# Designing a nanobody against a Hyphomicrobiales response regulator

The target is a response regulator from Hyphomicrobiales, possibly a single domain of it: MSADPSGSSTNVLVVEDEMVLRMRAVDIVEDAGFTAVEAVNADEALSILESRSDISLLLSDIQMPGSMDGLKLAHAVHDRWPSIKIILVSGQVKYPIRTSQPIAASSASRLR

The starting nanobody, numbered sequentially along its chain: EVQLVESGGGLVQAGGSLRLSCAASGSIESILASGWYRQAPGKQRVVVASIISTGNAYYSNSVKGRFTISRDNAKNTVYLQMNSLKPEDTAVYYCWLVDGSLDRYWGQGTQVTVSS

Computed backbone of the complex, before any changes:
Amino acid sequence: MSADPSGSSTNVLVVEDEMVLRMRAVDIVEDAGFTAVEAVNADEALSILESRSDISLLLSDIQMPGSMDGLKLAHAVHDRWPSIKIILVSGQVKYPIRTSQPIAASSASRLR
Amino acid sequence: EVQLVESGGGLVQAGGSLRLSCAASGSIESILASGWYRQAPGKQRVVVASIISTGNAYYSNSVKGRFTISRDNAKNTVYLQMNSLKPEDTAVYYCWLVDGSLDRYWGQGTQVTVSS
Repeated sequence: MSADPSGSSTNVLVVEDEMVLRMRAVDIVEDAGFTAVEAVNADEALSILESRSDISLLLSDIQMPGSMDGLKLAHAVHDRWPSIKIILVSGQVKYPIRTSQPIAASSASRLR
Repeated sequence: EVQLVESGGGLVQAGGSLRLSCAASGSIESILASGWYRQAPGKQRVVVASIISTGNAYYSNSVKGRFTISRDNAKNTVYLQMNSLKPEDTAVYYCWLVDGSLDRYWGQGTQVTVSS
């Protein structure tokens, strides 16, 4: 008899600082049938990986503020936990953030 | 936009096999994850199988050992090989896909009916 972790679930560490994108990534992981573990930055992600041994996949945003961005985190995780597979994503909030380009052009156009 | 086109559903006798295909068309940057849900009459939609870009796959317990999910990245197509089909596998099967920007897409579904 063996306790086969691959037979039960894949645990995915989701690293994303922006709450809406983090919730979306968690939903995607869970909808795929895997278990999501959340981190809001690289420091929390590393702390989680140091405290448990059942994470098999890292899903991290490329752009994160703080001590370490997603590329640096991926490098650190690869060095310290080489068996963990790493996916980097570049999600965007799809809400209308219309403060930079489209709103300026849009105000001029709306009067047509 | 990305469109998902499912094919391969139909009527089959118990013990038989079907292969579902889901082709993604349109402008897609990359595929992070893809898979299949199914919804039987009067039931909630449930996960059947999924595959992540690293190759990790998930199978629900009811299909494990009978179904195989695979991807052809060159064709942006995901397949579900369904063997040893049972009447309990009767459902509408929906393809889904998530791209590298975390945008999600669903197909319209294809009916699979397994007669005893």

All structures and binding outcomes here are computed predictions, not measurements.

## CDR3 beside the target helix

The starting nanobody is the first reference, the design to beat. R104V replaces a CDR3 arginine that rests against target I28 and forms a salt bridge with target D31. What does it do to the modelled strength of the complex?

Prediction: It weakens it. The binder shifts, and the valine only grazes target R24, I28, I103 and A104. A short, nonpolar side chain probably suits this charged patch poorly.

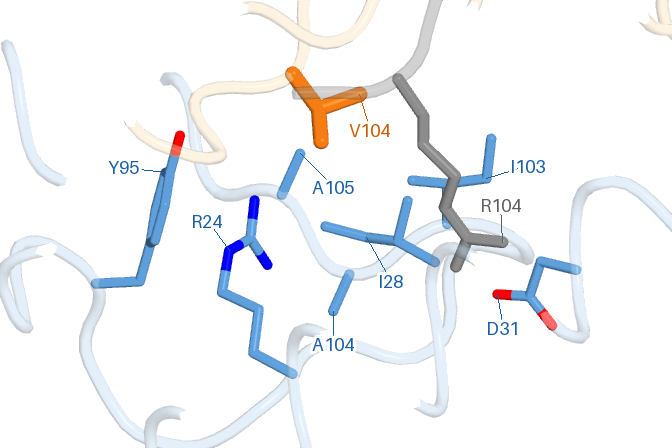
R104V near target R24, I28 and D31, with the old side chain gray, the new one orange and target residues blue. In every panel, a dashed line is a polar contact in that particular model; a bond that most other predictions lack is treated as absent in the text.

## CDR1 and CDR2 around target F34 and I87

Binder A33, in CDR1, has no lasting contact with the target. In what direction, if any, would A33L move predicted binding?

Prediction: Upward, and this design becomes the reference. In an adjusted pose, the leucine reaches target I28, A32 and F34, while binder I52 gains target I87. The larger side chain likely fills hydrophobic space that alanine leaves empty.

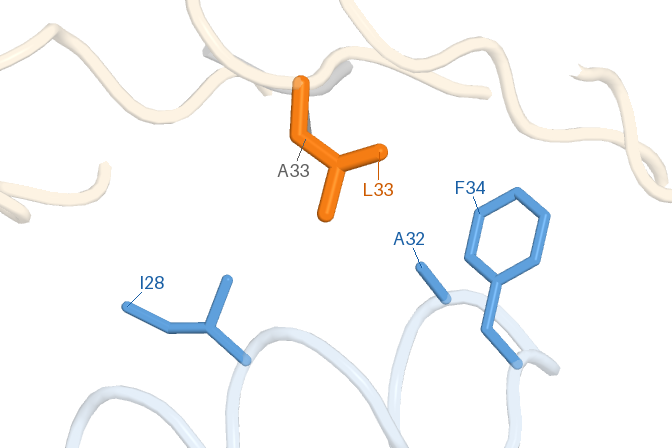
A33L with target I28, A32 and F34.

Binder Y58, in CDR2, lies against target G33 and F34. Does the Y58D variant lose predicted affinity?

Prediction: Yes, affinity is lost. Aspartate touches the same residues, but the binder moves, its I52 and T54 leave target I87, and its Y37 loses a hydrogen bond to the target D31 backbone. A small carboxylate is probably a poor substitute for a broad ring on this nonpolar surface.

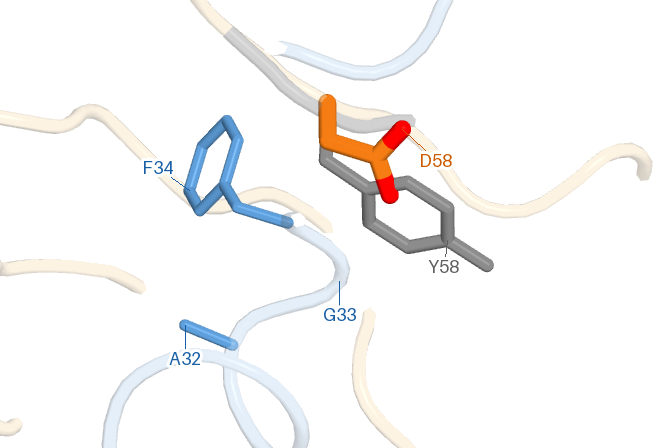
Y58D near target G33 and F34, with the old binder laid onto the new pose.

Binder L33 contacts target I28, A32 and F34. Is the L33I variant expected to bind worse?

Prediction: No, about equally, so leucine stays. Isoleucine keeps only target A32, but in the shifted pose binder Y37 leans on target D31 and binder L102 on target V89. These gains may offset the losses.

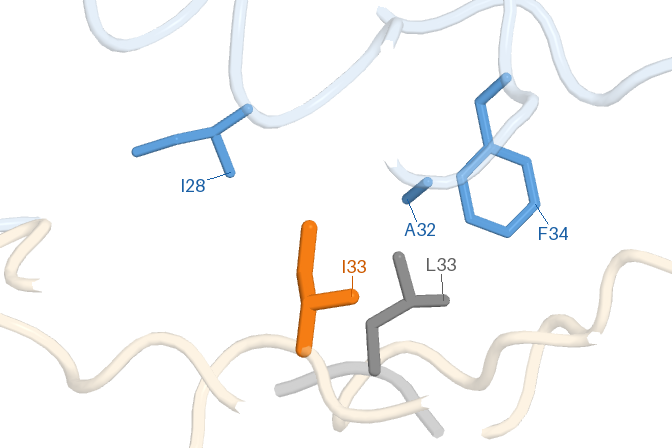
L33I with target I28, A32 and F34.

The neighbouring binder residue, L32, sits against target L59 and I87. Does L32E reduce predicted binding?

Prediction: Yes, it reduces it. Glutamate hardly reaches target I87, and as the pose changes, binder L33 loses target I28, A32 and F34. Burying a charge against hydrophobic strands is costly, which may explain why this part of CDR1 disengages.

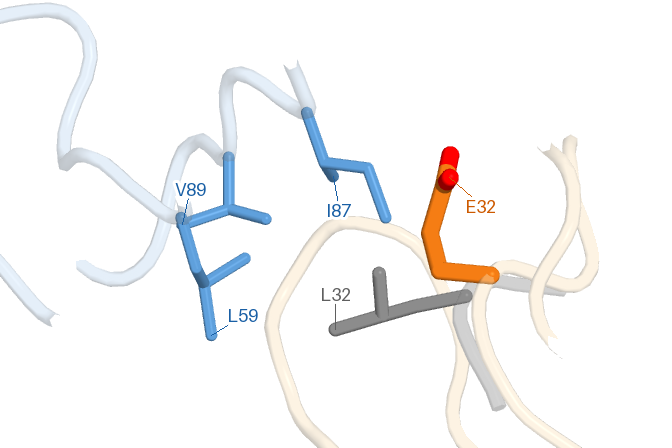
L32E with target L59, I87 and V89.

L32I/A57T/S101H changes all three binder loops. L32 contacts target L59 and I87, A57 brushes target F34, and S101 skims target S90 and G91. What does the combination do to the modelled strength of the complex?

Prediction: It strengthens it, and all three mutations enter the reference. I32 keeps target I87, T57 still only brushes F34, and H101 forms a hydrogen bond to the S90 backbone. A change of pose also brings binder V47 onto target A32 and binder L102 onto target V89. No single mutation can be given the credit.

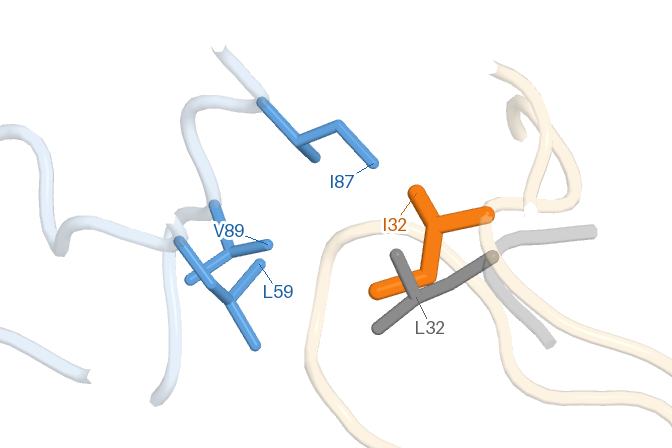
L32I with target L59, I87 and V89.

## The helix face at target I28 and A32

Binder V98, in CDR3, presses on target I28. In what direction, if any, would V98Q move predicted binding?

Prediction: Sharply downward. Glutamine still meets I28, but the binder shifts: its V47 leaves target A32, its R104 leaves target I28, and its H101 loses the hydrogen bond to target S90. A longer, polar side chain probably fits badly here and disturbs the surrounding contacts.

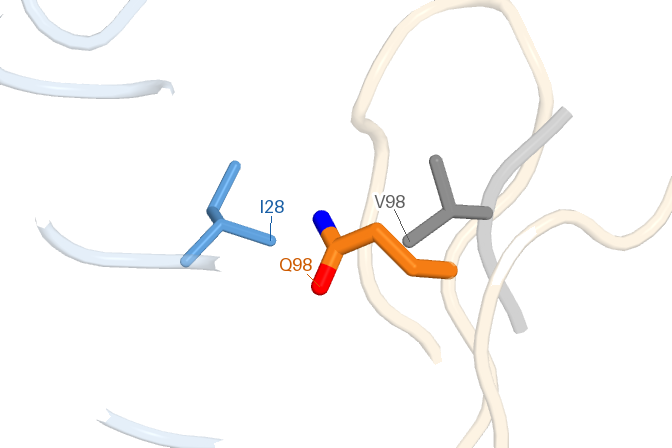
V98Q with target I28.

L33F puts an aromatic ring where the binder's leucine touches target I28, A32 and F34. Does this variant lose predicted affinity?

Prediction: No, affinity is preserved, and the reference is unchanged. Phenylalanine keeps those partners and adds target V29 and L59, while binder V47 loses target A32. The site seems to accept several sizeable hydrophobic residues, with no further reward for extra contacts.

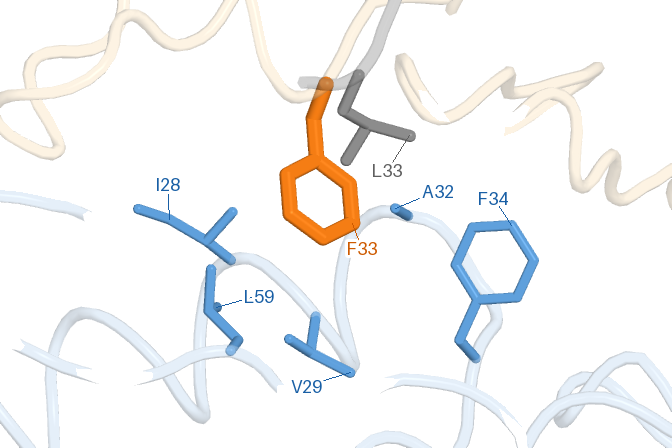
L33F with target I28, V29, A32, F34 and L59.

Binder S50 forms a hydrogen bond to the target A32 backbone and nestles against A32 and F34. Binder T57 grazes target F34, and binder R104 contacts target I28 and pairs with D31. Is the S50K/T57M/R104L variant expected to bind worse?

Prediction: Yes, far worse. The nanobody cannot be placed reliably on the target, so there are no new contacts to read. Lysine may crowd the serine's site, but this design alone cannot separate the three mutations.

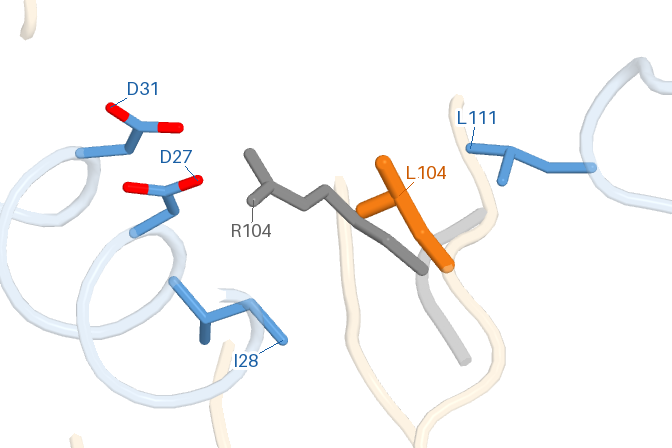
R104L near target D27, I28 and D31, with the variant laid onto the earlier design's pose.

## CDR2 on the target strands

Binder I52, in CDR2, touches target F34 and L57. Does I52F reduce predicted binding?

Prediction: No, it increases it, and this design becomes the reference. Phenylalanine retains both partners and adds target V12 and I87, although binder L33 slips off target I28 in the new pose. The ring likely covers this hydrophobic patch more fully than isoleucine does.

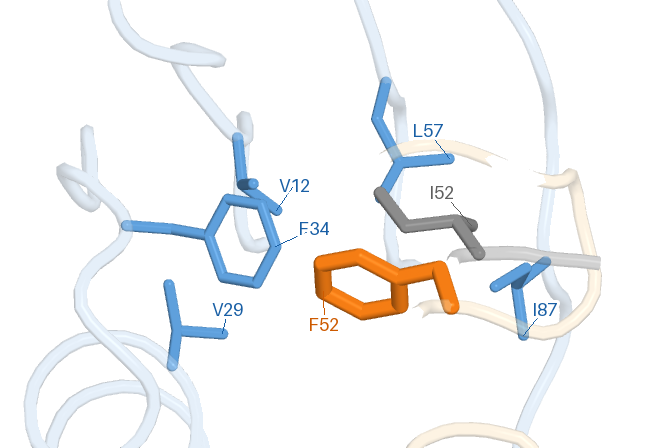
I52F with target V12, F34, L57 and I87.

Binder F52 now contacts target V12, F34, L57 and I87. Binder Y59 has no stable partner, and binder H101 now only skims target S90, G91 and Q92. What does F52Y/Y59F/H101V do to the modelled strength of the complex?

Prediction: It weakens it. Y52 keeps the same partners, F59 still has none, and V101 rests on target S90, so the contacts do not explain the drop. Placing tyrosine's hydroxyl among hydrophobic residues is one possible cost, but that mutation is not tested alone.

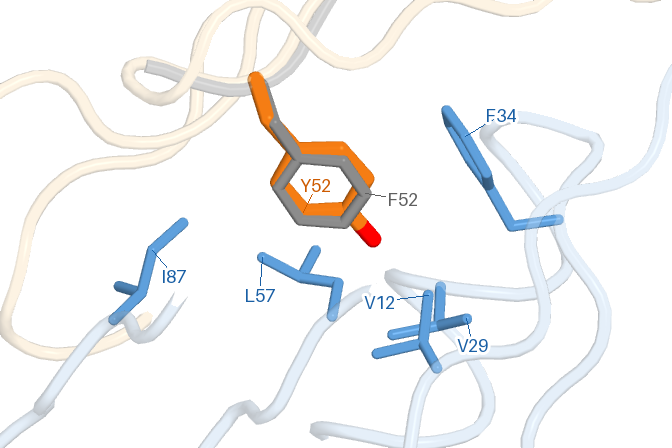
F52Y with target V12, F34, L57 and I87.

## Polar side chains in CDR3 and CDR2

Binder R104 lies on target I28 and forms a salt bridge with target D31. In what direction, if any, would R104K move predicted binding?

Prediction: In neither; it stays put, and arginine is kept. The pose shifts, leaving lysine in only faint contact with target R24 and D31. This suggests that the D31 salt bridge is dispensable when the side chain remains long and charged.

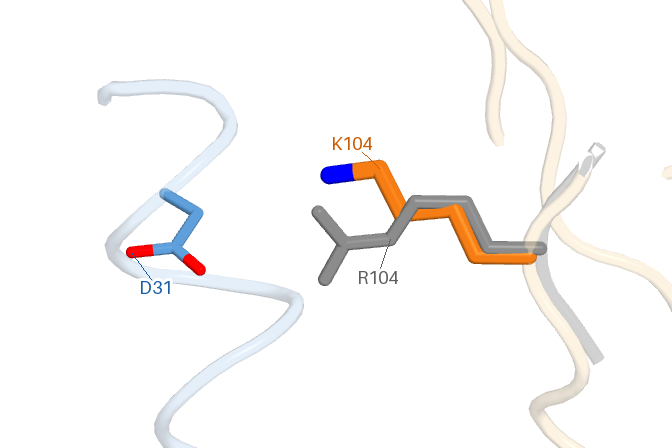
R104K near target D31, with the old binder laid onto the new pose.

H101S restores the binder's original serine where histidine lightly touches target S90, G91 and Q92. Does this variant lose predicted affinity?

Prediction: No, affinity is preserved, and the reference keeps histidine. Serine brushes the same loop, along with target R24. Histidine therefore seems to contribute little in the present reference, whatever its role when first introduced.

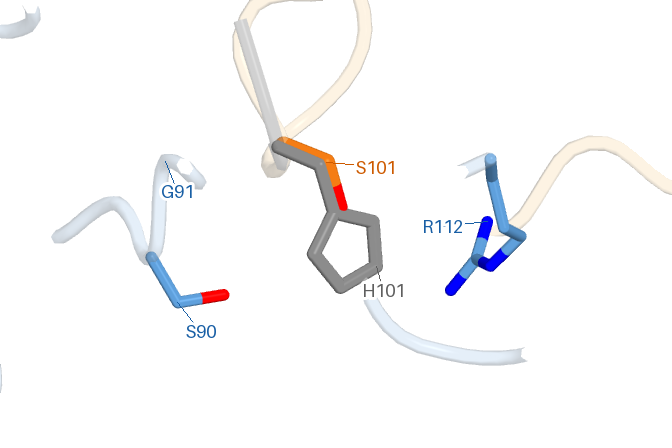
H101S with target S90, G91 and R112.

Binder N56, in CDR2, leans on target T10. Is the N56T variant expected to bind worse?

Prediction: No, about equally, and the mutation is not carried forward. The binder moves, and threonine contacts target F34 instead. One modest contact appears to substitute for another.

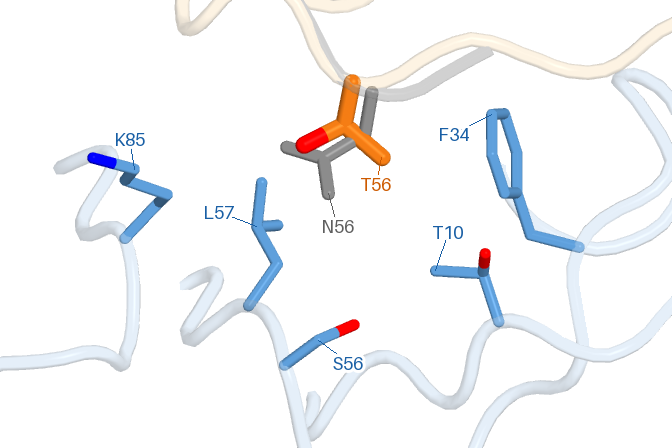
N56T with target T10, F34 and L57.

## CDR1 and the end of CDR2

In the current reference, binder L33 rests on target A32. Does L33R reduce predicted binding?

Prediction: Yes, it reduces it greatly, and no dependable model of the complex emerges. Leucine, isoleucine and phenylalanine are all accepted here, so the likely problem is arginine's long, charged side chain in nonpolar surroundings.

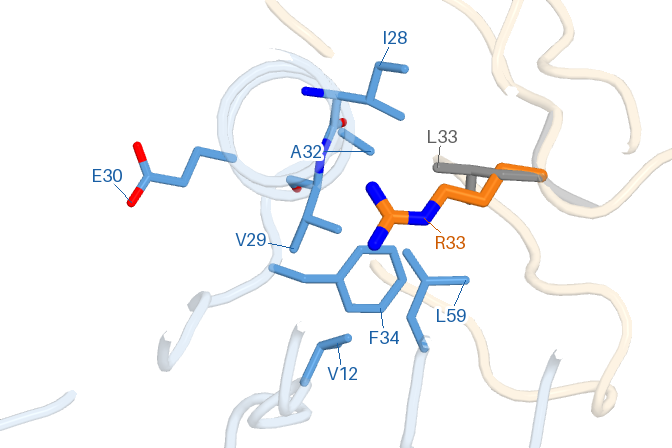
L33R near target I28, A32 and F34, with the variant laid onto the earlier design's pose.

Binder Y59 makes no persistent contact with the target. What does Y59D do to the modelled strength of the complex?

Prediction: Nothing notable, and tyrosine stays. Aspartate finds no partner either, though binder D103 loses a salt bridge to target R24. The same substitution is costly at binder position 58, probably because that ring lies on the target and this one does not.

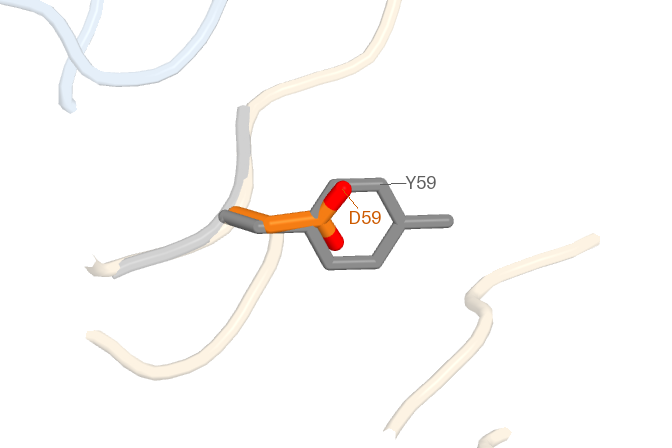
Y59D, with the old binder laid onto the new pose and no target residue close enough to draw.

## The target helix and nearby loops

R104E reverses the charge of the binder residue that contacts target I28 and pairs with target D31. In what direction, if any, would it move predicted binding?

Prediction: It stays put, as does the reference. In a shifted pose, glutamate keeps I28 and forms a salt bridge with target R24, which binder D103 gives up. The helix offers both charges, which may be why arginine, lysine and glutamate all serve here while valine falls short.

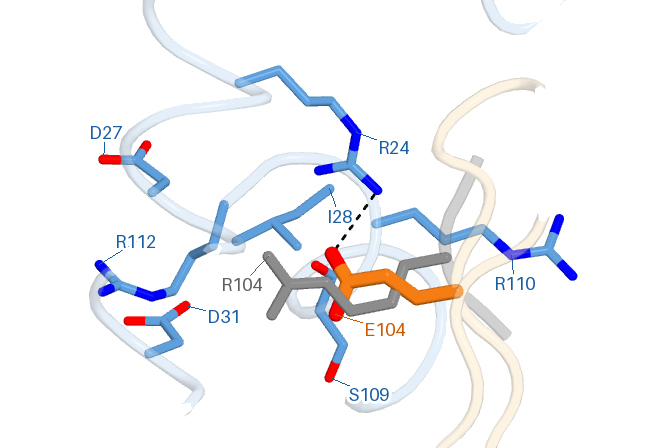
R104E with target R24, D27, I28 and D31.

Binder S50 sits against target A32 and F34 and forms a hydrogen bond to the A32 backbone. Does a variant carrying only S50K lose predicted affinity?

Prediction: Yes, a great deal is lost, and the binder has no reliable placement. Lysine is probably too long for this close fit and unable to reproduce serine's hydrogen bond. This mutation could by itself account for the S50K/T57M/R104L result, though that does not show the other two to be harmless.

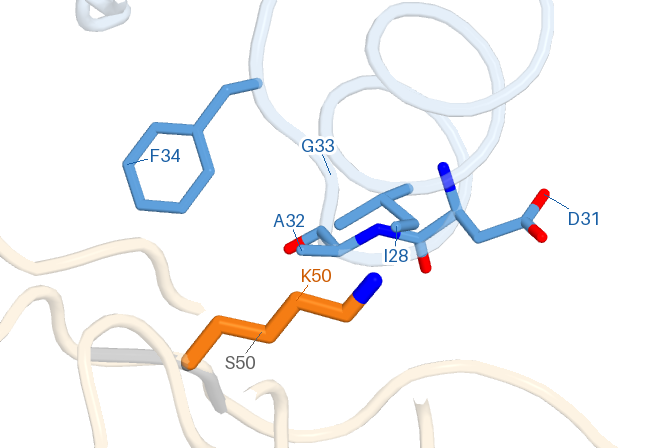
S50K near target A32, G33 and F34, with the variant laid onto the earlier design's pose.

Binder G100, in CDR3, shares a backbone-to-backbone hydrogen bond with target S90. Is the G100S variant expected to bind worse?

Prediction: No, about equally, so glycine remains. Serine keeps the hydrogen bond, although binder D103 loses its salt bridge to target R24. Because the bond to S90 uses main-chain atoms, a small side chain can presumably be added at little cost.

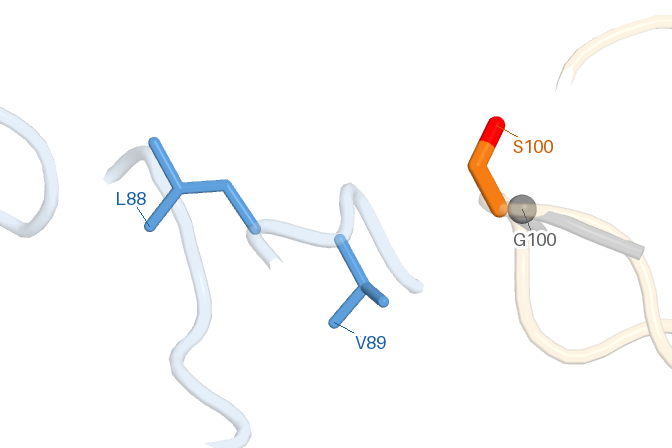
G100S with target L88 and V89.

## The whole interface

The best design carries L32I/A33L/I52F/A57T/S101H and is predicted to bind far better than the starting nanobody, with a confidently modelled interface. Its sequence is: EVQLVESGGGLVQAGGSLRLSCAASGSIESIILSGWYRQAPGKQRVVVASIFSTGNTYYSNSVKGRFTISRDNAKNTVYLQMNSLKPEDTAVYYCWLVDGHLDRYWGQGTQVTVSS

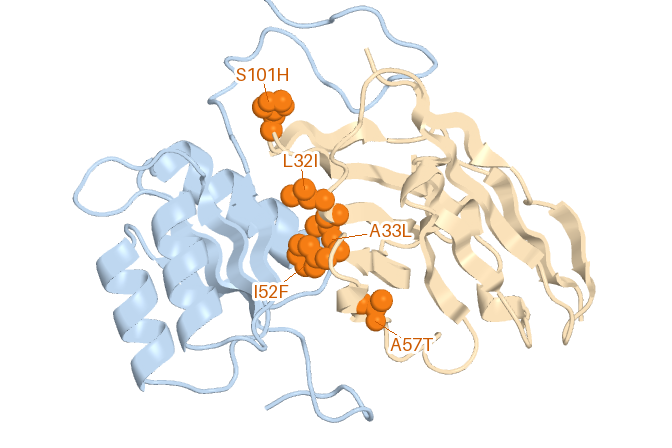
The final complex, with the target pale blue, the binder pale orange and side chains that differ from the start as orange spheres.

The predictions favor hydrophobic coverage of the target's helix at I28 and A32, the adjacent F34, and strand residues V12, L57 and I87. The clearest gains come from phenylalanine at binder position 52 and leucine at 33, where isoleucine or phenylalanine does about as well. Around these, the models prefer an aliphatic residue at binder position 32, tyrosine at 58, valine at 98, and a small hydrogen-bonding serine at 50.

CDR3 adds a backbone hydrogen bond from position 100 to target S90, nonpolar contacts from L102, and salt bridges from D103 to target R24 and K94. Binder position 104 appears to suit a long side chain of either charge, while 56, 59, 100 and 101 tolerate the single mutations tried.

The predictions argue against placing charge on the nonpolar surface, as in L32E, L33R, S50K and Y58D. They also disfavor glutamine at binder position 98 and valine at 104.